The target is a type II toxin-antitoxin system VapC family toxin from Burkholderiales.

Target sequence: MNKKAAKTAGVLPASSVPASSTPALNVVDSCGWLEYLAGGKNASFFEAALLDTAHLIVPSLCIYEVGKHMIRHSGMAAAEEVLQFMRQGRIVALTDEQLLQAAQTSHAHQLAMADAIIWQTAQILHARLLTQDAGLKDMPAVQYTVKT

Starting minibinder sequence: QLYRKRTPKQQKVYDLYFRQKAEIRKLRKRWVELGGDSDSEEADELFKQMAYLNIDNYDKLMKKVREEEAAE

Computed backbone of the complex, before any changes:
């Protein structure tokens, strides 16, 4: 019985997740990770989700966005430390069909590419998305706090 | 009465955590004064220090959570 799912990339088949019996899962978007790392005023809004690692989903695109920020400002060694920090959650990448779904979402809701992919990852896994990005505030299953 | 104060070991972890939170707040105040993500060398060094301290504080909290779960 060899399952294709998730061995190499952390991809989850959407149809295999039983929505109503699953404990609440959380996605923190890239701005939330950076708010926590910078000790911002909203860091406490994200902290509970980050501590609950058994229910923390990390979209692979968040690694790119947070990593890019770390490389620019702090260098590759710091980016690698932050990656190890992010690895405490479950890293998930979308399939090709799920990425196409994210592209449709981006078009329909006028979301930036990264926001659409991160939100789509949360939707496929029936997770809440925690964010301070106003562009996502009106999307379903989003818990929004105002960036200060 | 089942209320208990923190053990000396637990209190040491909280003391370290809050001491580092205070340091992070000082660094952040300076970082904001320099324009935050301004790409200045000094601002970038402050952000790196804050990030490392926040990761270290997270590890302290996770260690405390695991120790409390194991003590039950």
């Amino acid at each position: 019985m060899n399952k294709k799912a998730a061995k190499t990339a952390g991809v989850l088949p959407a149809s295999s997740v039983p929505a109503s019996s699953t404990p609440a899962l959380n996605v923190v978007d890239s701005c939330g990770w950076l708010e926590y790392l910078a000790g911002g005023k909203n860091a406490s809004f994200f902290e509970a989700a980050l501590l609950d690692t058994a229910h923390l989903i990390v979209p692979s695109l968040c690694i790119y966005e947070v990593g890019k920020h770390m490389i620019r400002h702090s260098g590759m060694a710091a980016a690698e430390e932050v990656l190890q920090f992010m690895r405490q959650g479950r890293i998930v990448a979308l399939t090709d069909e799920q990425l196409l779904q994210a592209a449709q979402t981006s078009h329909a809701h006028q979301l930036a590419m990264a926001d659409a992919i991160i939100w789509q990852t949360a939707q496929i896994l029936h997770a809440r998305l925690l964010t301070q990005d106003a562009g996502l505030k009106d999307m379903p299953a989003v818990q929004y706090t105002v960036k200060t | 009465q089942l209320y208990r104060k923190r053990t000396p070991k637990q209190q040491k972890v909280y003391d370290l955590y809050f001491r580092q939170k205070a340091e992070i707040r000082k660094l952040r105040k300076r970082w904001v004064e320099l324009g935050g993500d301004s790409d200045s060398e000094e601002a970038d060094e402050l952000f790196k220090q804050m990030a490392y301290l926040n990761i270290d504080n997270y590890d302290k909290l996770m260690k405390k959570v695991r120790e409390e779960e194991a003590a039950e």

All structures and binding outcomes described here are computed, and none has been measured.

What does I55E, in the binder's second helix, do to binding? This candidate is predicted to bind far more weakly. Ile55 rests against the target's Leu37, Val82 and Phe85, and with glutamate the model finds no reliable placement for the binder. Burying a charge among these nonpolar side chains is probably too costly.

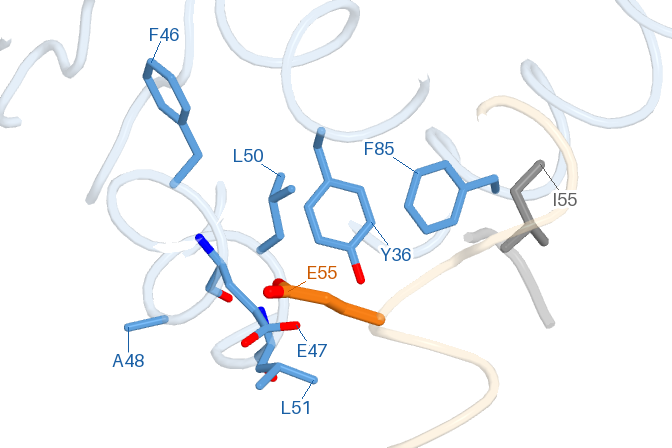
I55E overlaid on the parent's pose near the target's Tyr36, Leu51 and Phe85, with the old side chain gray, the new one orange and target residues blue. Throughout, dashed lines are the polar contacts of just the one model drawn; the text counts only contacts that most of the models share.

How does F47S fare, earlier in the same helix? It comes out far behind in the prediction. The binder's Phe47 lies against the target's Ala38, His69 and Met70, while the serine candidate has no dependable bound structure. A small polar side chain presumably leaves that space unfilled.

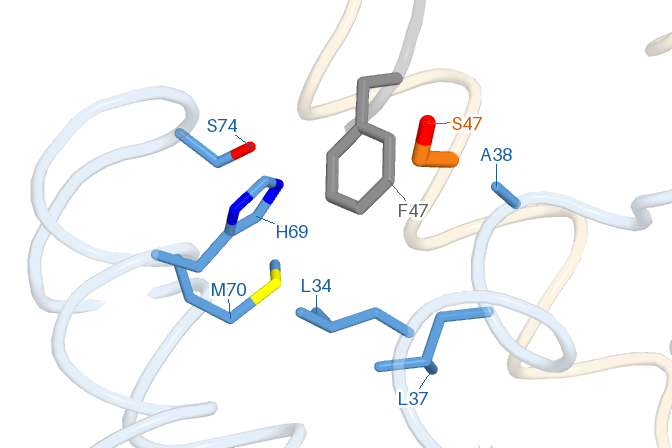
F47S overlaid on the parent's pose, with the target's Ala38, His69 and Met70.

What happens with Y58S, further along that helix? The candidate is predicted to bind more tightly and becomes the parent sequence. Tyr58 touches the target's Tyr36, Leu50, Leu51, Phe85 and Gln88 and hydrogen-bonds to the Leu50 backbone, whereas serine keeps only Phe85.

Elsewhere, the binder's Lys21 gains a salt bridge to the target's Glu47, its Phe47 reaches Leu37 and its Ile55 reaches Glu81, although its Asn54 stops packing against Leu37. Removing the bulky ring may let the helices settle better, so a side chain with many contacts need not be a helpful one.

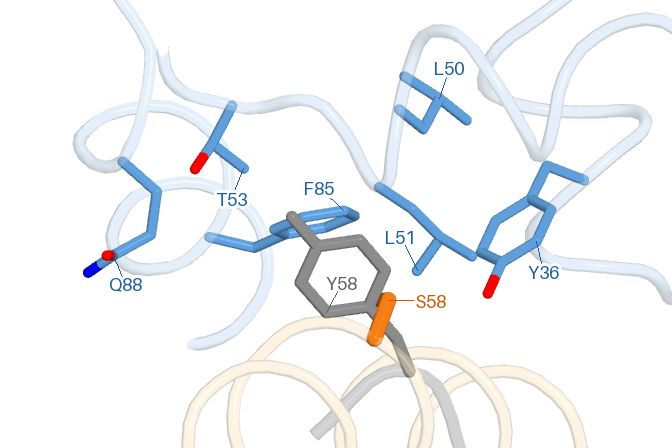
Y58S with the target's Tyr36, Leu50, Leu51, Phe85 and Gln88.

Does K48M, also in the second helix, alter the fit? Predicted binding is about the same, and the parent sequence stays. The binder's Lys48 touches the target's Ser74. Methionine keeps that contact and adds Ala78, while the binder's Ile55 loses the target's Glu81. The lysine's charge seems to matter little here.

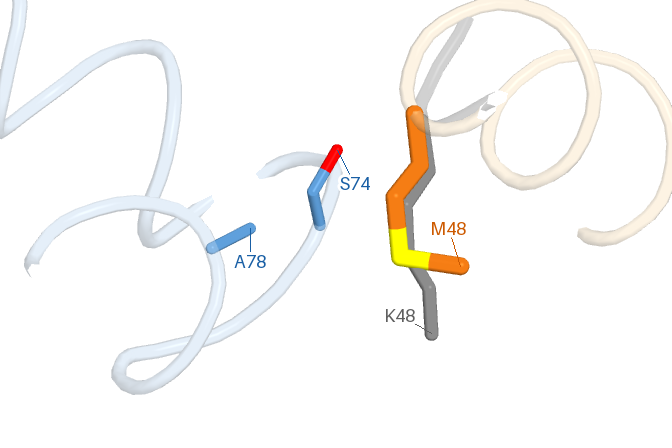
K48M beside the target's Ser74 and Ala78.

What if binder position 47 takes a larger ring, through F47W? The prediction puts this candidate far behind. Tryptophan keeps the target's Ala38, His69 and Met70 and adds Leu34 and His73, but gives up Leu37. The binder's Asn54 regains the target's Leu37, and its Trp31 loses Ala38. These contacts hardly explain so large a drop, though the ring may be too bulky to seat well.

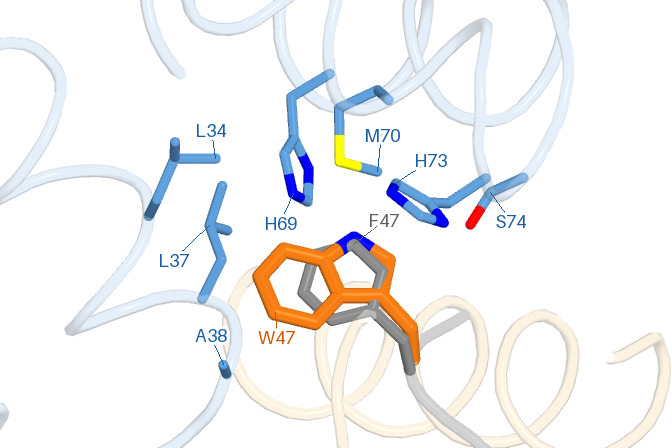
F47W among the target's Leu34, Leu37, Ala38, His69, Met70 and His73.

And how does a flexible side chain do there, in F47M? Much weaker binding is predicted. Where Phe47 meets the target's Leu37, Ala38, His69 and Met70, methionine yields no trustworthy arrangement of the two proteins. Taken with serine and tryptophan, this suggests that the site needs the size and flat shape of phenylalanine as well as nonpolar character.

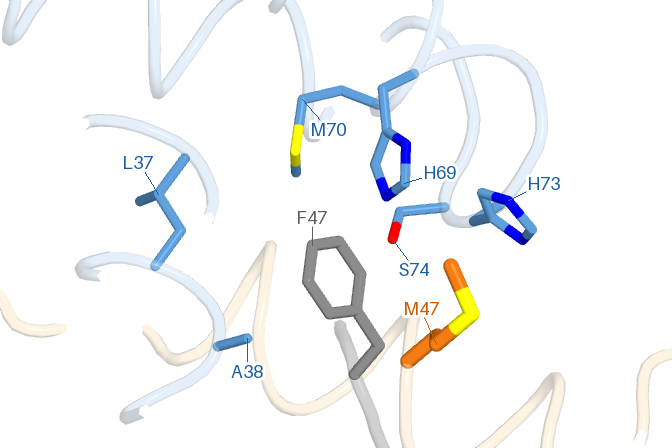
F47M overlaid on the parent's pose, with the target's Leu37, Ala38, His69 and Met70.

What follows from D44E, which lengthens an acidic side chain in the second helix? This candidate is predicted to bind far more weakly. The binder's Asp44 sits against the target's His73 and hydrogen-bonds to it, but with glutamate the binder's position becomes uncertain. Since the charge is unchanged, the extra carbon may carry the carboxylate past its best bonding position.

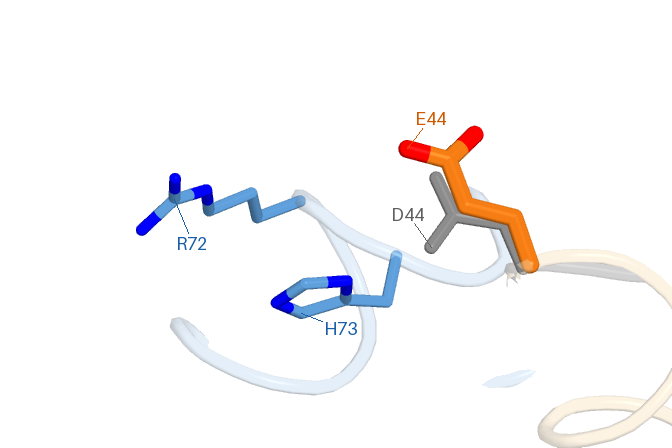
D44E near the target's Arg72 and His73.

In the binder's first helix, what is the effect of R28L? It falls far behind in the prediction. Arg28 hydrogen-bonds to the backbone of the target's Ala38 and lies along Gly39 and Gly40 in the following loop. The leucine candidate cannot be placed with confidence. Exposed backbone offers polar partners, and a shorter side chain with no hydrogen-bond donor probably cannot use them.

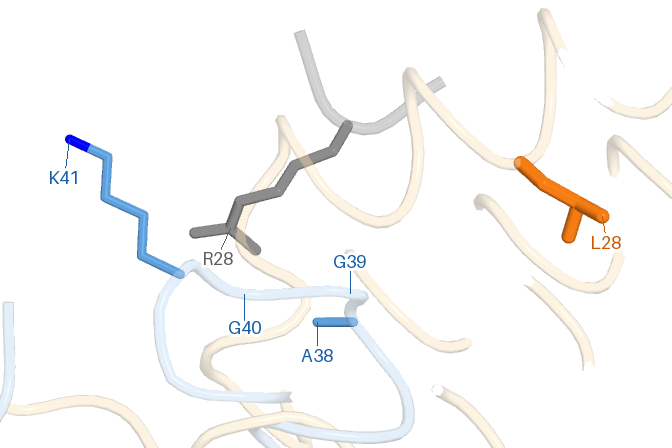
R28L overlaid on the parent's pose, with the target's Ala38, Gly39 and Gly40.

Back in the second helix, where does Y52W land? It comes out roughly level in the prediction and is not kept. The binder's Tyr52 touches the target's Ala78 and Glu81, while tryptophan makes no lasting contact. The binder's Met62 gains the target's Phe85, and its Ile55 loses Glu81. The tyrosine's contacts thus appear dispensable, or else the new one makes up for them.

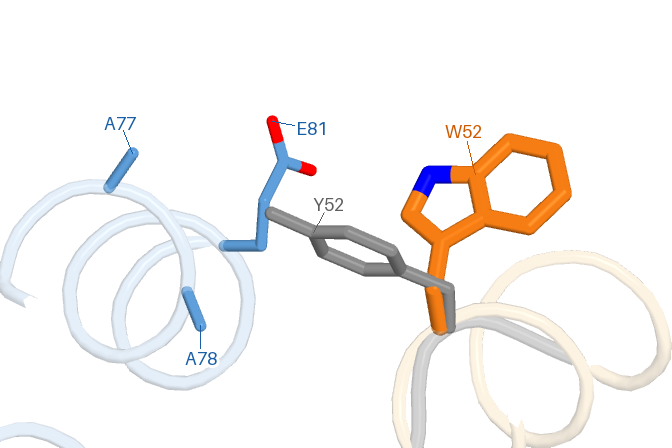
Y52W near the target's Ala77, Ala78 and Glu81.

What does removing a hydroxyl from the first helix do, as in Y17F? The candidate is predicted to bind much more weakly. The binder's Tyr17 hydrogen-bonds to the target's Glu47, which phenylalanine only grazes. The hydroxyl is the sole chemical difference, so its bond to the carboxylate is the likely missing piece.

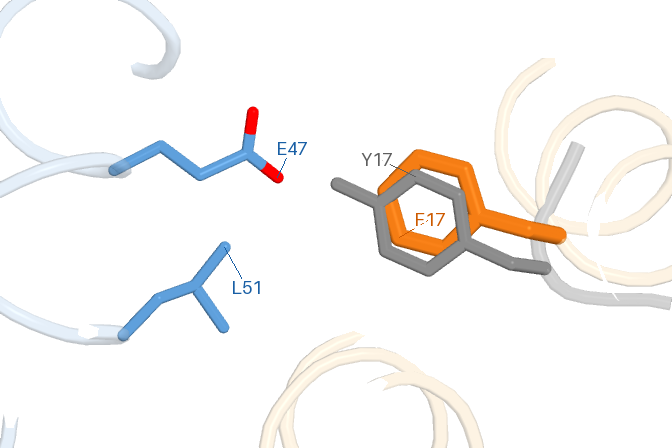
Y17F beside the target's Glu47 and Leu51.

How does Y52I compare with the parent sequence? It comes out behind in the prediction. Isoleucine gives up the hold that Tyr52 has on the target's Ala78 and Glu81. Tryptophan loses the same contacts without a penalty, so that loss alone does not explain the result. An aromatic ring may simply suit this helical position better than a beta-branched side chain.

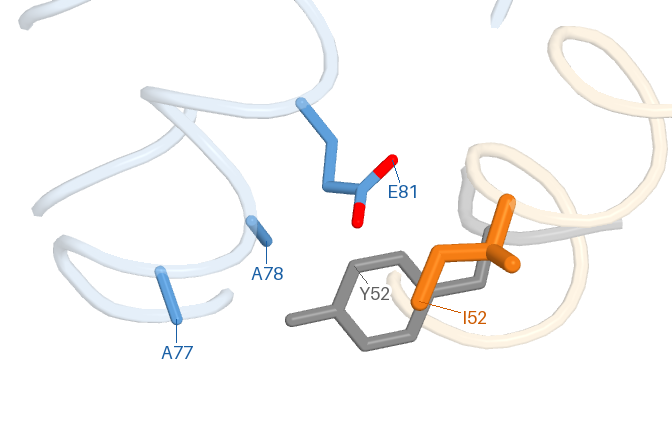
Y52I near the target's Ala77, Ala78 and Glu81.

What about D39V, in the loop between the binder's helices? Predicted binding is far weaker. Asp39 forms a salt bridge with the target's Arg72, and valine finds no stable partner. The binder's Ser38 gains a hydrogen bond to the target's His73, but its Trp31 loses Ala38 and its Phe47 loses Leu37. The charge pair probably anchors the loop and helps position the nearby rings.

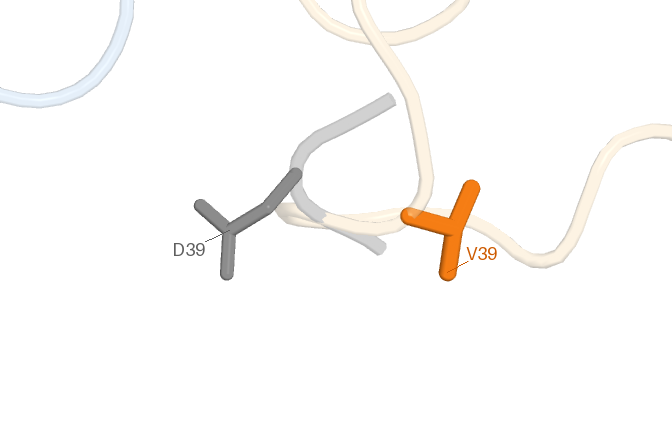
D39V with the old binder overlaid on the new pose and no target residue close enough to draw.

Returning to the first helix, how does Y17M do? This candidate is predicted to bind more weakly. Methionine loses the tyrosine's hydrogen bond to the target's Glu47 and makes no persistent contact, and the binder's Phe47 slips off the target's Leu37. Like phenylalanine, methionine has no donor for the carboxylate, though the contacts leave open why its penalty is smaller.

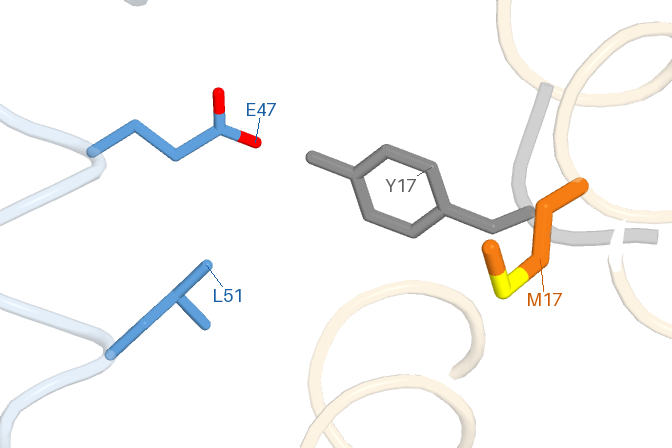
Y17M beside the target's Glu47 and Leu51.

What comes of Q20M, one helical turn away? It comes out ahead in the prediction and joins Y58S in the parent sequence. Neither glutamine nor methionine stays in touch with the target here, and the only new contact is between the binder's Met62 and the target's Phe85. That contact also appears with Y52W without a gain, so the cause is unclear. Methionine might steady the binder's own fold.

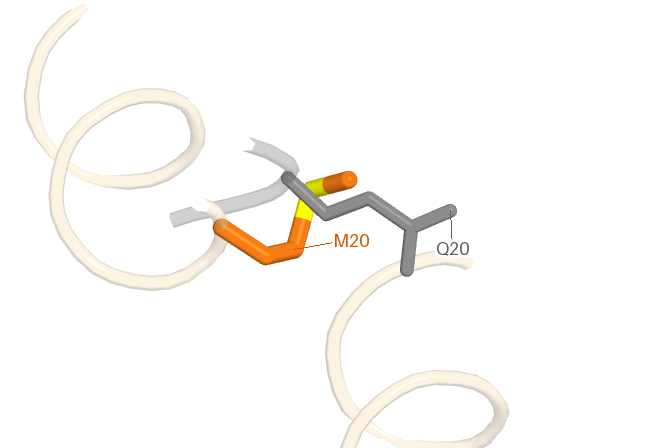
Q20M, with no target residue close enough to draw.

With Met20 in place, what does Y17F do? It is again predicted to bind far more weakly. The hydrogen bond from the binder's Tyr17 to the target's Glu47 is no longer possible, and this time no convincing bound structure emerges. A large penalty in both backgrounds strengthens the case that the hydroxyl matters.

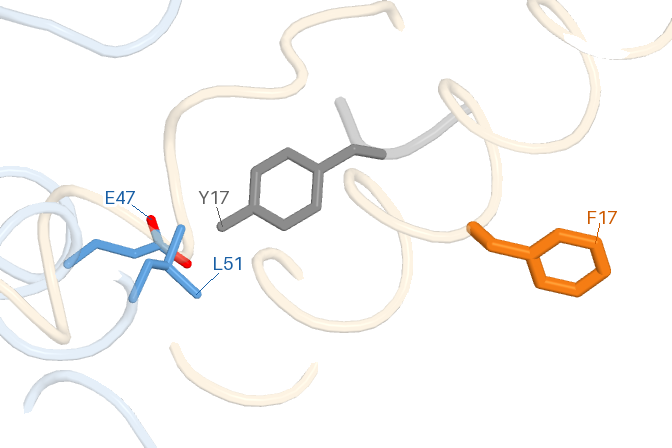
Y17F overlaid on the parent's pose, with the target's Glu47 and Leu51.

What is the result of A51V, in the middle of the second helix? The candidate is predicted to bind more tightly, and the substitution is kept. The binder's Ala51 touches the target's Leu37 and shares a backbone hydrogen bond with it. Valine loses that bond but packs against both Leu37 and Met70, plausibly filling spare nonpolar space.

The binder's Tyr17 also gains a hydrogen bond to the target's Tyr36 and settles against Glu47. The losses include contacts from the binder's Trp31 to the target's Ala38 and from its Phe47 to Leu37.

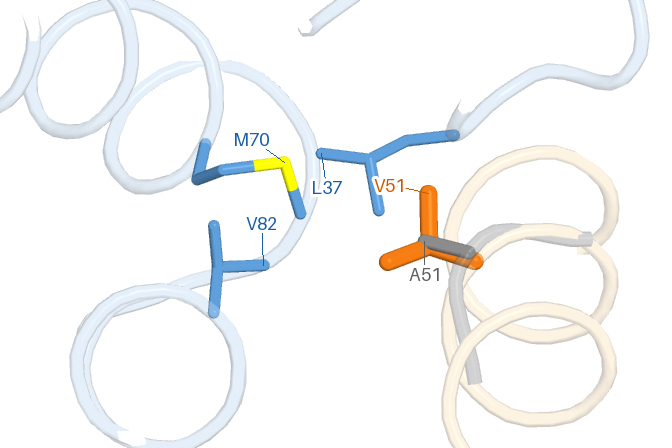
A51V among the target's Leu37, Met70 and Val82.

The best design overall carries Y58S, Q20M and A51V. It comes out far ahead of the starting design in the prediction, with a confidently modelled interface.

Final sequence: QLYRKRTPKQQKVYDLYFRMKAEIRKLRKRWVELGGDSDSEEADELFKQMVYLNIDNSDKLMKKVREEEAAE

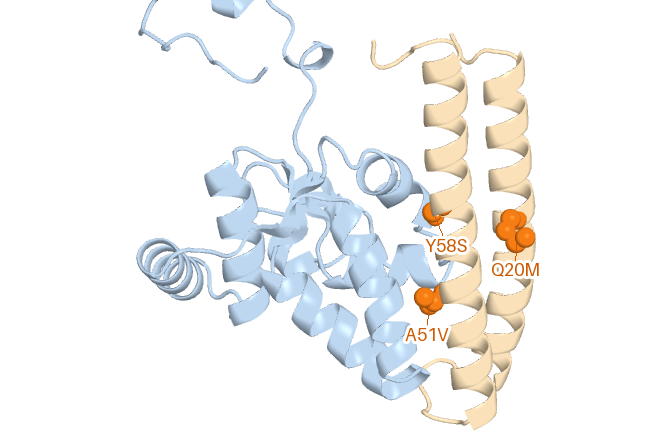
The whole final complex, with the target pale blue, the binder pale orange and the side chains that differ from the start as orange spheres.

So what does this target want from a binder? The predictions favor a closely fitted nonpolar core on the binder's second helix. Phe47 lies against the target's Ala38, His69 and Met70, Val51 against Leu37 and Met70, and Ile55 against Leu37, Val82 and Phe85. At binder position 58, a small serine is favored over tyrosine.

Around that core, they favor specific polar partners: the binder's Tyr17 for the target's Glu47, Asp39 for Arg72, and Asp44 for His73. Arginine is preferred to leucine at binder position 28, beside the target's glycine loop, although its hydrogen bond is absent from the final model. Methionine is favored at binder position 20, apparently indirectly. There is some freedom at position 48, which accepts lysine or methionine, and at 52, which accepts tyrosine or tryptophan.

The predictions argue against a negative charge at binder position 55, a smaller, larger or floppier side chain at 47, a longer acid at 44, isoleucine at 52, and nonpolar replacements at 17, 28 or 39.